# Design review of a nanobody against 2-C-methyl-D-erythritol 2,4-cyclodiphosphate synthase

Target sequence: MVRTGIGWDVHPLVEGAELHLGCLHFPDAEKGLKGHSDADVVCHAICDALLGAAALGDIGDYFPDTDPEFEGCPGSKLLERVRDMVAEKGYRIVNVDCTVMSDAVRLGPKKKDMARTVASHLGLRPDEVCVKATTWEGHGAVGRGEVIACEAIATVRR

Starting nanobody sequence: QVQLVESGGGLVQAGDSLRLACAASGIISLLITLGWFRQAPGKEREYIARIAVLTDKTYYADSVKGRYTISRDNAKNTAYLQMNSLKPEDTANYYCAARVKPRTGDRPSDYDYWGQGTQVTVSS

Predicted structure:
């Protein structure tokens, strides 16, 4: 049996915050993502996709932004927890695909590193995770550099 | 769903150190927080310390701050309570507790699973 889930996340891009995307730190970025955890929008979208595929709910059901114990929690820790939750439900992750949406951050050289790092935390091979990037062509909150968004899809099986 | 088993209690002299362990088993992917409480005879359960499972952040009650250290071994799903400079007032039954729902309190009612306790007796 094969199941599919989708995930979607968005975070404000602000001065003075650290930037983490796909478990990579971008230390030279002028702006970062605002959130309760490390605000890694890629990891969060993937977590939601995996939870959805297993019919476990959404990331807010397990890691609410009102819980101080999750403050600063790395996206890698969330990925590993959700991997384990999916496995305990009896599913195995087949693959993950995602698109990072940003006009403000150049992602091309980092896409393979993100995919490899995410795959490592999920117990997958590098070719089982794909990270894509696109702009919104200067339009909307993404195009104006106010937010970074990510959409993910995950496939699990029994 | 979650089982907690404490160990390491015993009789010690004032000034001694003792290390308690709390081994967690069952559906451990649910664990958010592991904590320690104690209950002296005739008193209510008292919060001692807790550790957040995902971030390893630690929190301590004022009564033990500076003398007790909580830590965790993720590979063994075990939390430890290192108790130094023990006093007769530390004599109590020590309980491990687990939280599997996001909550912000330190009261016994904020914890979902409990161990059976391990006795610590500190003689003068």
């Amino acid at each position: 049996m094969v199941r599919t889930g989708i995930g979607w996340d968005v975070h404000p891009l602000v001065e003075g915050a650290e930037l983490h995307l796909g478990c990579l730190h971008f230390p030279d970025a002028e702006k970062g993502l605002k959130g309760h955890s490390d605000a890694d929008v890629v990891c969060h979208a993937i977590c939601d996709a995996l939870l959805g595929a297993a019919a476990l709910g959404d990331i807010g059901d397990y890691f609410p932004d009102t819980d101080p114990e999750f403050e600063g929690c790395p996206g890698s820790k969330l990925l590993e927890r959700v991997r384990d939750m999916v496995a305990e439900k009896g599913y195995r992750i087949v693959n993950v695909d995602c698109t990072v949406m940003s006009d403000a951050v150049r992602l091309g050289p980092k896409k393979k590193d993100m995919a490899r790092t995410v795959a490592s935390h999920l117990g997958l091979r590098p070719d089982e995770v794909c990270v894509k990037a696109t702009t919104w062509e200067g339009h909307g909150a993404v195009g104006r550099g106010e937010v970074i968004a990510c959409e993910a899809i995950a496939t699990v099986r029994r | 769903q979650v089982q907690l088993v404490e160990s390491g209690g015993g009789l010690v002299q004032a000034g001694d150190s003792l290390r308690l362990a709390c081994a967690a088993s069952g559906i451990i992917s649910l664990l958010i927080t592991l904590g320690w409480f104690r209950q002296a005879p005739g008193k209510e359960r008292e919060y001692i310390a807790r550790i957040a499972v995902l971030t390893d952040k630690t929190y301590y009650a004022d009564s033990v701050k500076g003398r007790y250290t909580i830590s965790r071994d993720n590979a063994k799903n075990t939390a430890y309570l290192q108790m130094n400079s023990l006093k007769p007032e530390d004599t109590a039954n020590y309980y491990c507790a687990a939280r599997v729902k996001p909550r912000t309190g330190d009261r016994p009612s904020d914890y979902d699973y409990w161990g059976q306790g391990t006795q610590v007796t500190v003689s003068s």

The target was bacterial 2-C-methyl-D-erythritol 2,4-cyclodiphosphate synthase, possibly one domain of it, and the binder was a 124-residue nanobody (VHH). Residues are numbered sequentially along each chain, not by an antibody scheme. The site spanned helices and loops of the target. It offered hydrophobic surface at Tyr62, Phe63, Pro64, Phe70 and Cys73, an acidic side chain at Glu69, and a helical stretch bearing Lys77, Leu78, Arg81, Asp84, Met85 and Glu88.

In the starting binder's CDR1, the backbones of Ser29 and Leu31 hydrogen-bonded to target Arg81, and Ser29 also bonded to target Glu88. Binder Arg50 and Arg99 formed salt bridges with target Glu69, while binder Ile32, Leu54 and Pro102 lay against the hydrophobic surface. Each variant was made from the running best and compared with it. All structures were computer models, and every effect on binding was predicted from them rather than measured.

1. With Ile32Tyr in CDR1 and Ala52Lys in CDR2, the binder was predicted to grip the target worse. Ile32 had rested against target Phe70, and Ala52 against target Glu69. A lysine beside a glutamate might have formed a salt bridge, but the variant could not be placed reliably on the target, so its contacts were unknown and neither edit could be singled out. The starting design remained the running best.

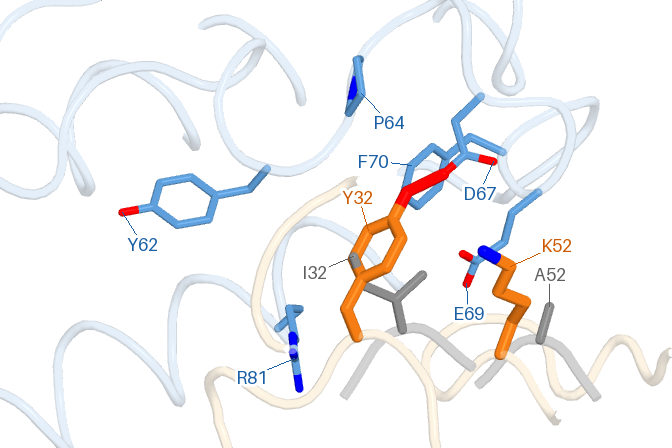
Binder edits Ile32Tyr and Ala52Lys near target Tyr62, Glu69, Phe70 and Arg81, with old side chains in gray, new ones in orange and target residues in blue. Throughout, dashed lines are the polar contacts of just the one model drawn; a bond that most other predictions lack is treated as absent in the text.

2. The Ile32Val variant was expected to show binding on par with the running best. Valine, one carbon smaller, only grazed target Glu69, Phe70 and Arg81, whereas isoleucine had packed against Phe70. Loosening that contact made little difference, which suggested that isoleucine had contributed little there. The edit was not kept.

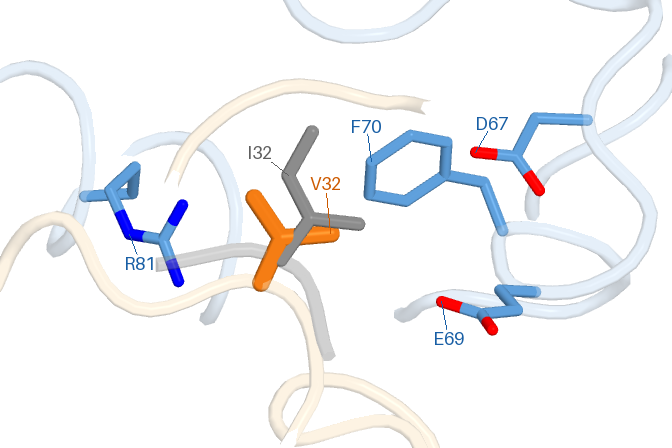
Binder edit Ile32Val, with target Glu69, Phe70 and Arg81.

3. Against the target, Leu31Ile in CDR1 and Lys57Asn in CDR2 made for a worse predicted binder. The backbone of Leu31 had hydrogen-bonded to target Arg81, and Lys57 had bonded to the backbone of target Glu71. No dependable model of the new complex emerged. Isoleucine's branching near the backbone could have strained CDR1, or the shorter asparagine could have fallen out of reach of its partner. Both edits were dropped.

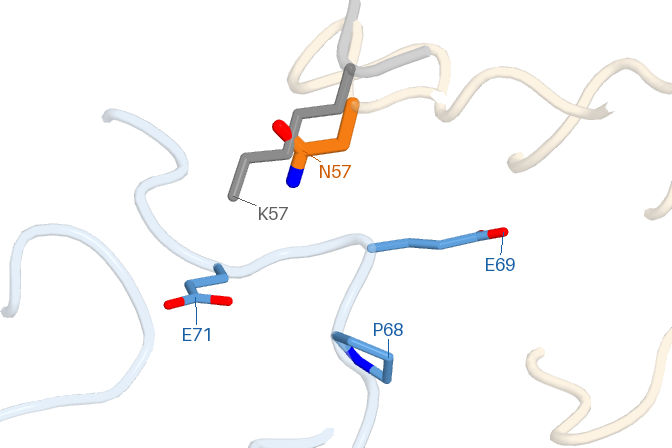
Binder edit Lys57Asn, with target Pro68, Glu69 and Glu71.

4. With Ile32Phe and Ala52Phe, the modelled binder gripped the target better. Phe32 kept the contact with target Phe70 and extended to target Tyr62 and Phe63. Phe52 kept alanine's contact with target Glu69 and also reached Phe70. The larger rings probably covered the target's aromatic patch more fully than the aliphatic side chains had, although their separate shares were unknown. Both edits entered the running best.

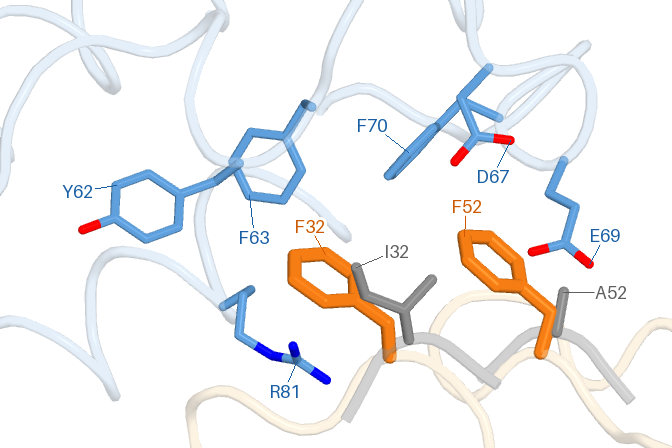
Binder edits Ile32Phe and Ala52Phe, with target Tyr62, Phe63, Glu69 and Phe70.

5. The Pro102Ile variant, edited in CDR3, was expected to bind more weakly than the running best. Pro102 had sat against target Tyr62 and Pro64, and with isoleucine the binder's placement became uncertain. Isoleucine is also nonpolar, so proline's compact ring or its restraint on the backbone may have been what mattered. Proline stayed.

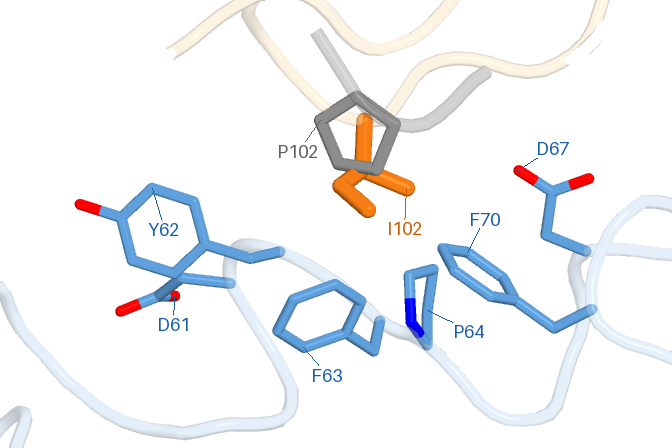
Binder edit Pro102Ile, with target Tyr62, Pro64 and Phe70.

6. Leu54Arg in CDR2 and Pro102Ser in CDR3 made for a far worse binder in the prediction. Leu54 had lain among target Phe63, Phe70, Cys73 and Arg81, and Pro102 against target Tyr62 and Pro64. The new interface was too uncertain to read. Arginine would plausibly have brought a positive charge into a largely nonpolar spot beside target Arg81, while serine would have given up proline's packing and rigidity. Neither edit was retained.

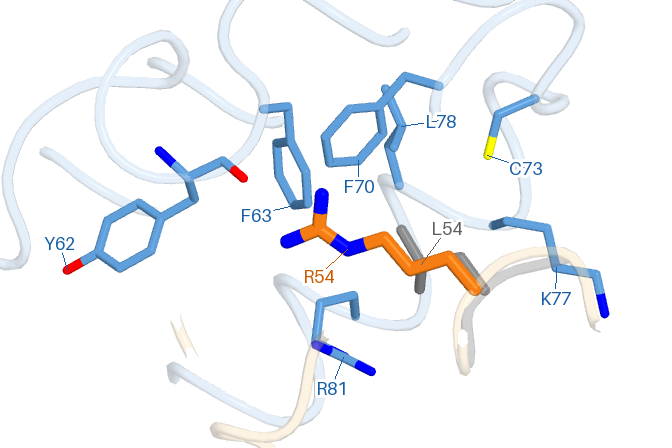
Binder edit Leu54Arg, overlaid on the earlier design's pose, with target Phe63, Phe70, Cys73 and Arg81.

7. With Val53Thr in CDR2, the binder was computed to grip the target better. Valine had only brushed target Arg81, whereas threonine, similar in shape but carrying a hydroxyl, hydrogen-bonded to it. Elsewhere, the backbone of binder Ile28 gained a bond to target Glu88, binder Leu30 met target Tyr62, and binder Pro102 met target Phe70. A polar partner for the arginine may have helped the neighboring loops settle. The edit was carried forward.

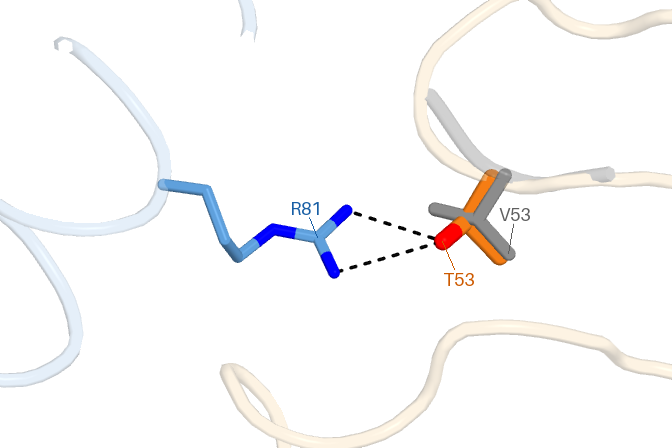
Binder edit Val53Thr, with target Arg81.

8. The Leu31Tyr variant was predicted to show far weaker binding than the running best. Leu31 had engaged target Arg81 through its backbone alone, and the tyrosine version found no convincing position on the target. The contacts did not explain so large a loss, though the side chain may have helped to shape CDR1. Leucine was kept.

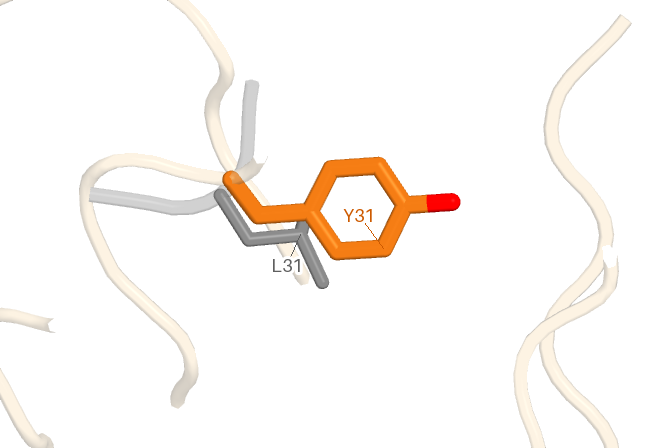
Binder edit Leu31Tyr, with no target residue near enough to be drawn.

9. Against the target, Ser29Tyr in CDR1 made for a much worse predicted binder. Serine had hydrogen-bonded to target Glu88 through both backbone and side chain, and had fitted against target Asp84 and Met85. Tyrosine kept the backbone bond to target Arg81 and lay against Met85 and Glu88, but the bonds to Glu88 disappeared, including that from binder Ile28. Binder Leu30 also left target Met85, and binder Pro102 left target Tyr62. The ring was probably too bulky to let CDR1 lie close to the helix, and the edit was discarded.

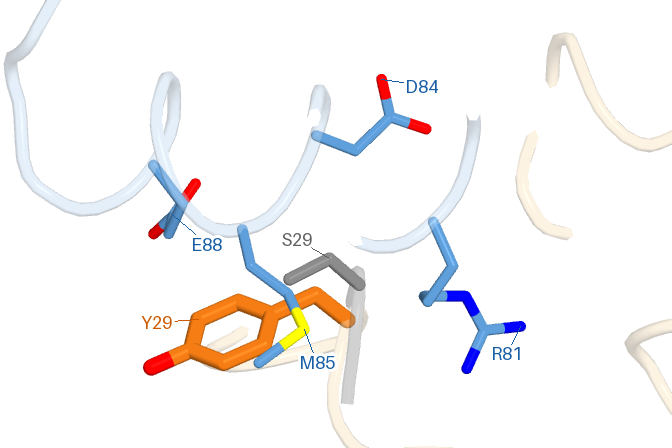
Binder edit Ser29Tyr, with target Arg81, Asp84, Met85 and Glu88.

10. With Ile28Lys in CDR1, the binder was predicted to grip the target far worse. The backbone of Ile28 had bonded to target Glu88. Although lysine offered that glutamate an opposite charge, no trustworthy arrangement of the complex was found. Isoleucine may have been holding the loop so that its backbone faced the target. The running best was unchanged.

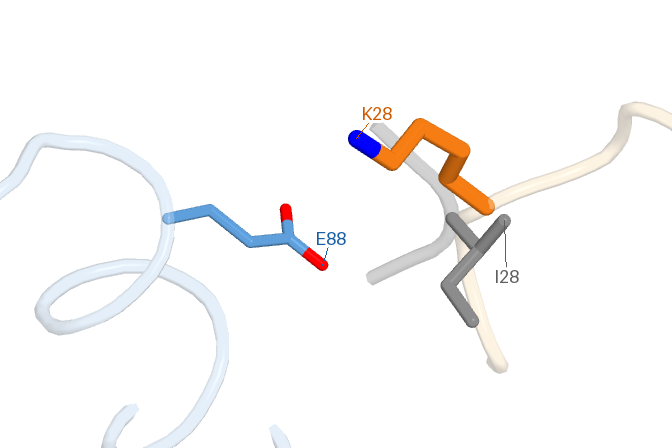
Binder edit Ile28Lys, with target Glu88.

11. The variant with Phe52Ala in CDR2 and Lys101Thr in CDR3 was expected to bind far more weakly than the running best. Alanine still touched target Glu69 but no longer reached Phe70. Binder Thr55 gained a bond to the backbone of Glu69, while binder Ile28 lost its bond to target Glu88 and binder Leu30 left target Tyr62. Neither residue at binder position 101 made a lasting contact, so the missing ring seemed the likelier cause, though an indirect effect of Lys101Thr could not be excluded. Both edits were set aside.

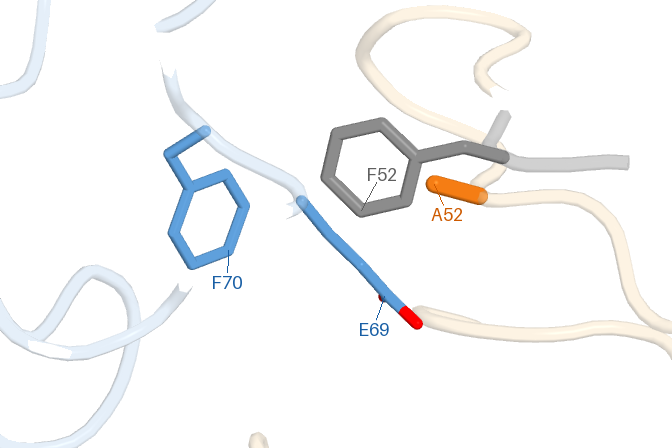
Binder edit Phe52Ala, with target Glu69 and Phe70.

12. Ile27Asn and Ser29Tyr, both in CDR1, made for a far worse binder in the model. Binder position 27 only skimmed target Glu88 before and after. Tyr29 again kept its backbone bond to target Arg81 but lacked serine's bonds to Glu88. Binder Ile28 lost its bond to Glu88 too, and binder Leu30 came away from target Tyr62 and Met85. The resemblance to variant 9 suggested that tyrosine was enough to account for the loss. Neither edit was kept.

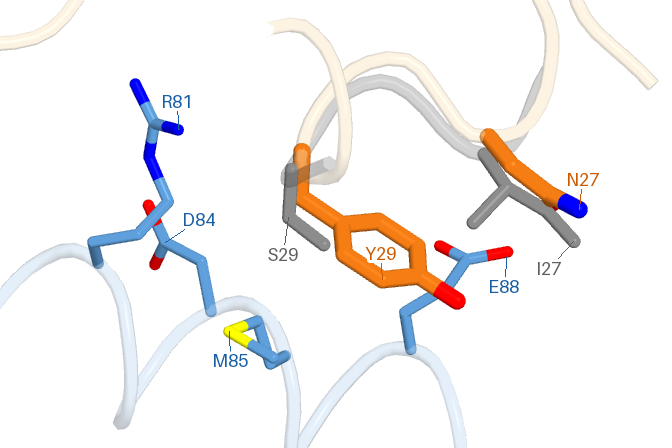
Binder edits Ile27Asn and Ser29Tyr, with target Arg81, Asp84, Met85 and Glu88.

13. With Phe32Tyr and Leu54Phe, the binder was predicted to grip the target better. Tyr32 still packed against target Tyr62 and Phe70 and gained a hydrogen bond to the Tyr62 backbone, though it left target Phe63. Phe54 kept leucine's contacts with target Phe70, Cys73, Lys77 and Arg81 and added Phe63 and Leu78. Binder Ile27 also settled against target Glu88, and the backbone of binder Thr53 bonded to Arg81. Both the new polar bonds and the fuller hydrophobic packing may have helped, but the edits were not tested separately. Both joined the running best.

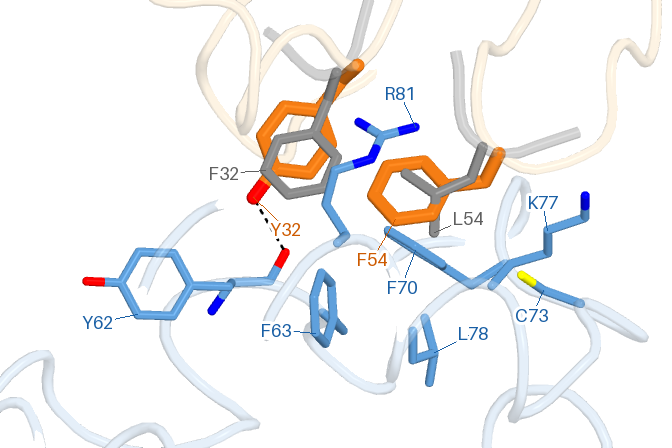
Binder edits Phe32Tyr and Leu54Phe, with target Tyr62, Phe63, Phe70, Leu78 and Arg81.

14. The variant with Leu31Trp in CDR1 and Thr104Ser in CDR3 was expected to show weaker binding than the running best. Trp31 preserved the backbone bond to target Arg81, but binder Ile28 lost its bond to target Glu88, and binder Ser29 no longer packed against target Met85 or Glu88. Ser104 did not sustain threonine's contact with target Glu69. With losses in both loops, this variant alone could not show which edit was responsible, and it was not adopted.

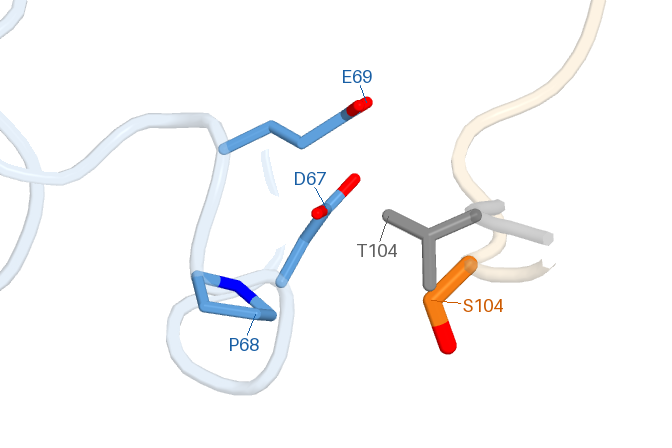
Binder edit Thr104Ser, with target Asp67, Pro68 and Glu69.

15. Thr104Ser alone made for an essentially unchanged binder in the prediction. This time serine lay against target Glu69 as threonine had, and only the contact between binder Ile27 and target Glu88 was lost. Threonine's methyl group therefore seemed dispensable, which pointed to tryptophan as the liability in variant 14. The running best retained Thr104.

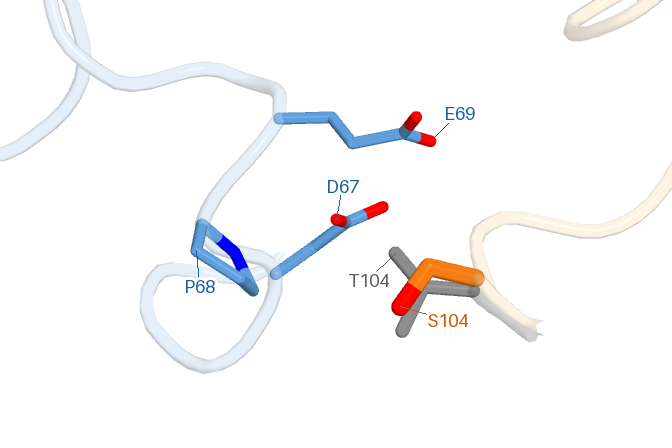
Binder edit Thr104Ser, shown beside target Asp67, Pro68 and Glu69.

16. With Leu31Trp in CDR1 and Tyr59Phe in CDR2, the modelled binder gripped the target worse. Phe59 leaned on target Glu69 as tyrosine had, Trp31 kept the backbone bond to target Arg81, and binder Thr33 gained a bond to Glu69. However, binder Ile27 and Ile28 lost their contacts with target Glu88, and binder Ser29 left target Asp84. The losses clustered in CDR1, again suggesting an effect of tryptophan. Neither edit went forward.

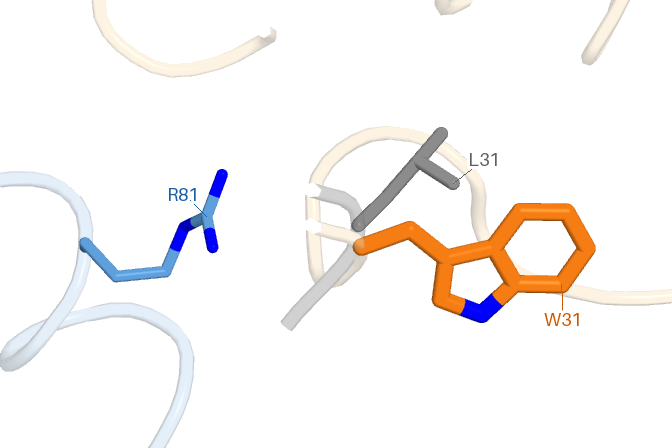
Binder edit Leu31Trp, with target Arg81.

17. The variant with Leu31Trp alone was predicted to bind far more weakly than the running best. Its backbone bond to target Arg81 survived, but binder Ile27 and Ile28 again parted from target Glu88, and binder Ser29 from target Asp84. Tryptophan was thus sufficient to disturb these contacts, probably because its bulk shifted the loop. The contacts did not clearly explain why it cost more alone than in either pairing. The edit was rejected.

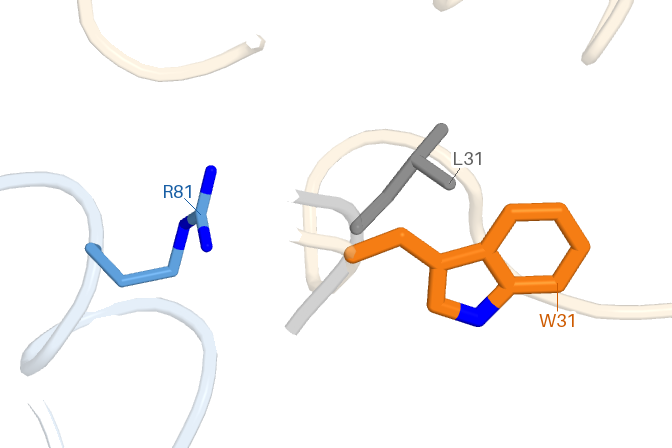
Binder edit Leu31Trp, shown beside target Arg81.

The overall best was variant 13, which differed from the start by Ile32Tyr, Ala52Phe, Val53Thr and Leu54Phe. It was predicted to bind far better than the starting design, and its interface was modelled with moderate confidence.

Final nanobody sequence: QVQLVESGGGLVQAGDSLRLACAASGIISLLYTLGWFRQAPGKEREYIARIFTFTDKTYYADSVKGRYTISRDNAKNTAYLQMNSLKPEDTANYYCAARVKPRTGDRPSDYDYWGQGTQVTVSS

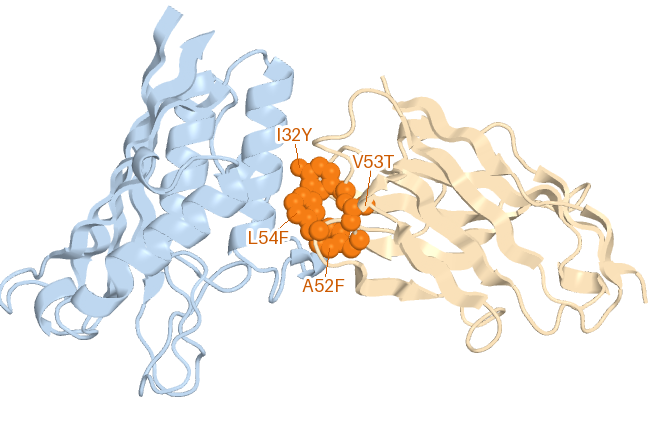
The whole final complex, with the target in pale blue, the binder in pale orange and the side chains that differ from the start as orange spheres.

The predictions favored aromatic side chains at binder positions 32, 52 and 54, gathered around target Phe70. Tyr32 combined packing with a bond to the backbone of target Tyr62, Phe52 spanned target Glu69 and Phe70, and Phe54 reached from target Phe63 to the helix at Leu78. These gains came in pairs, so the evidence supported the combinations more firmly than any single ring. The one gain isolated to a single edit came from a small hydroxyl-bearing residue, threonine, at binder position 53 beside target Arg81.

Along the target helix from Arg81 to Glu88, the predictions favored keeping binder Ile28, Ser29 and Leu31, a stretch that made its hydrogen bonds largely through the backbone. Lysine at 28, tyrosine at 29 and tyrosine or tryptophan at 31 each brought a large predicted loss, so a residue that touched the target only through its backbone was not free to vary. Proline was preferred to isoleucine at binder position 102, and arginine at 54 paired with serine at 102 was strongly disfavored. Around target Glu69, the final model kept a salt bridge from binder Arg50, which was never edited, and packing from binder Tyr59 and Thr104, with serine serving about as well at 104.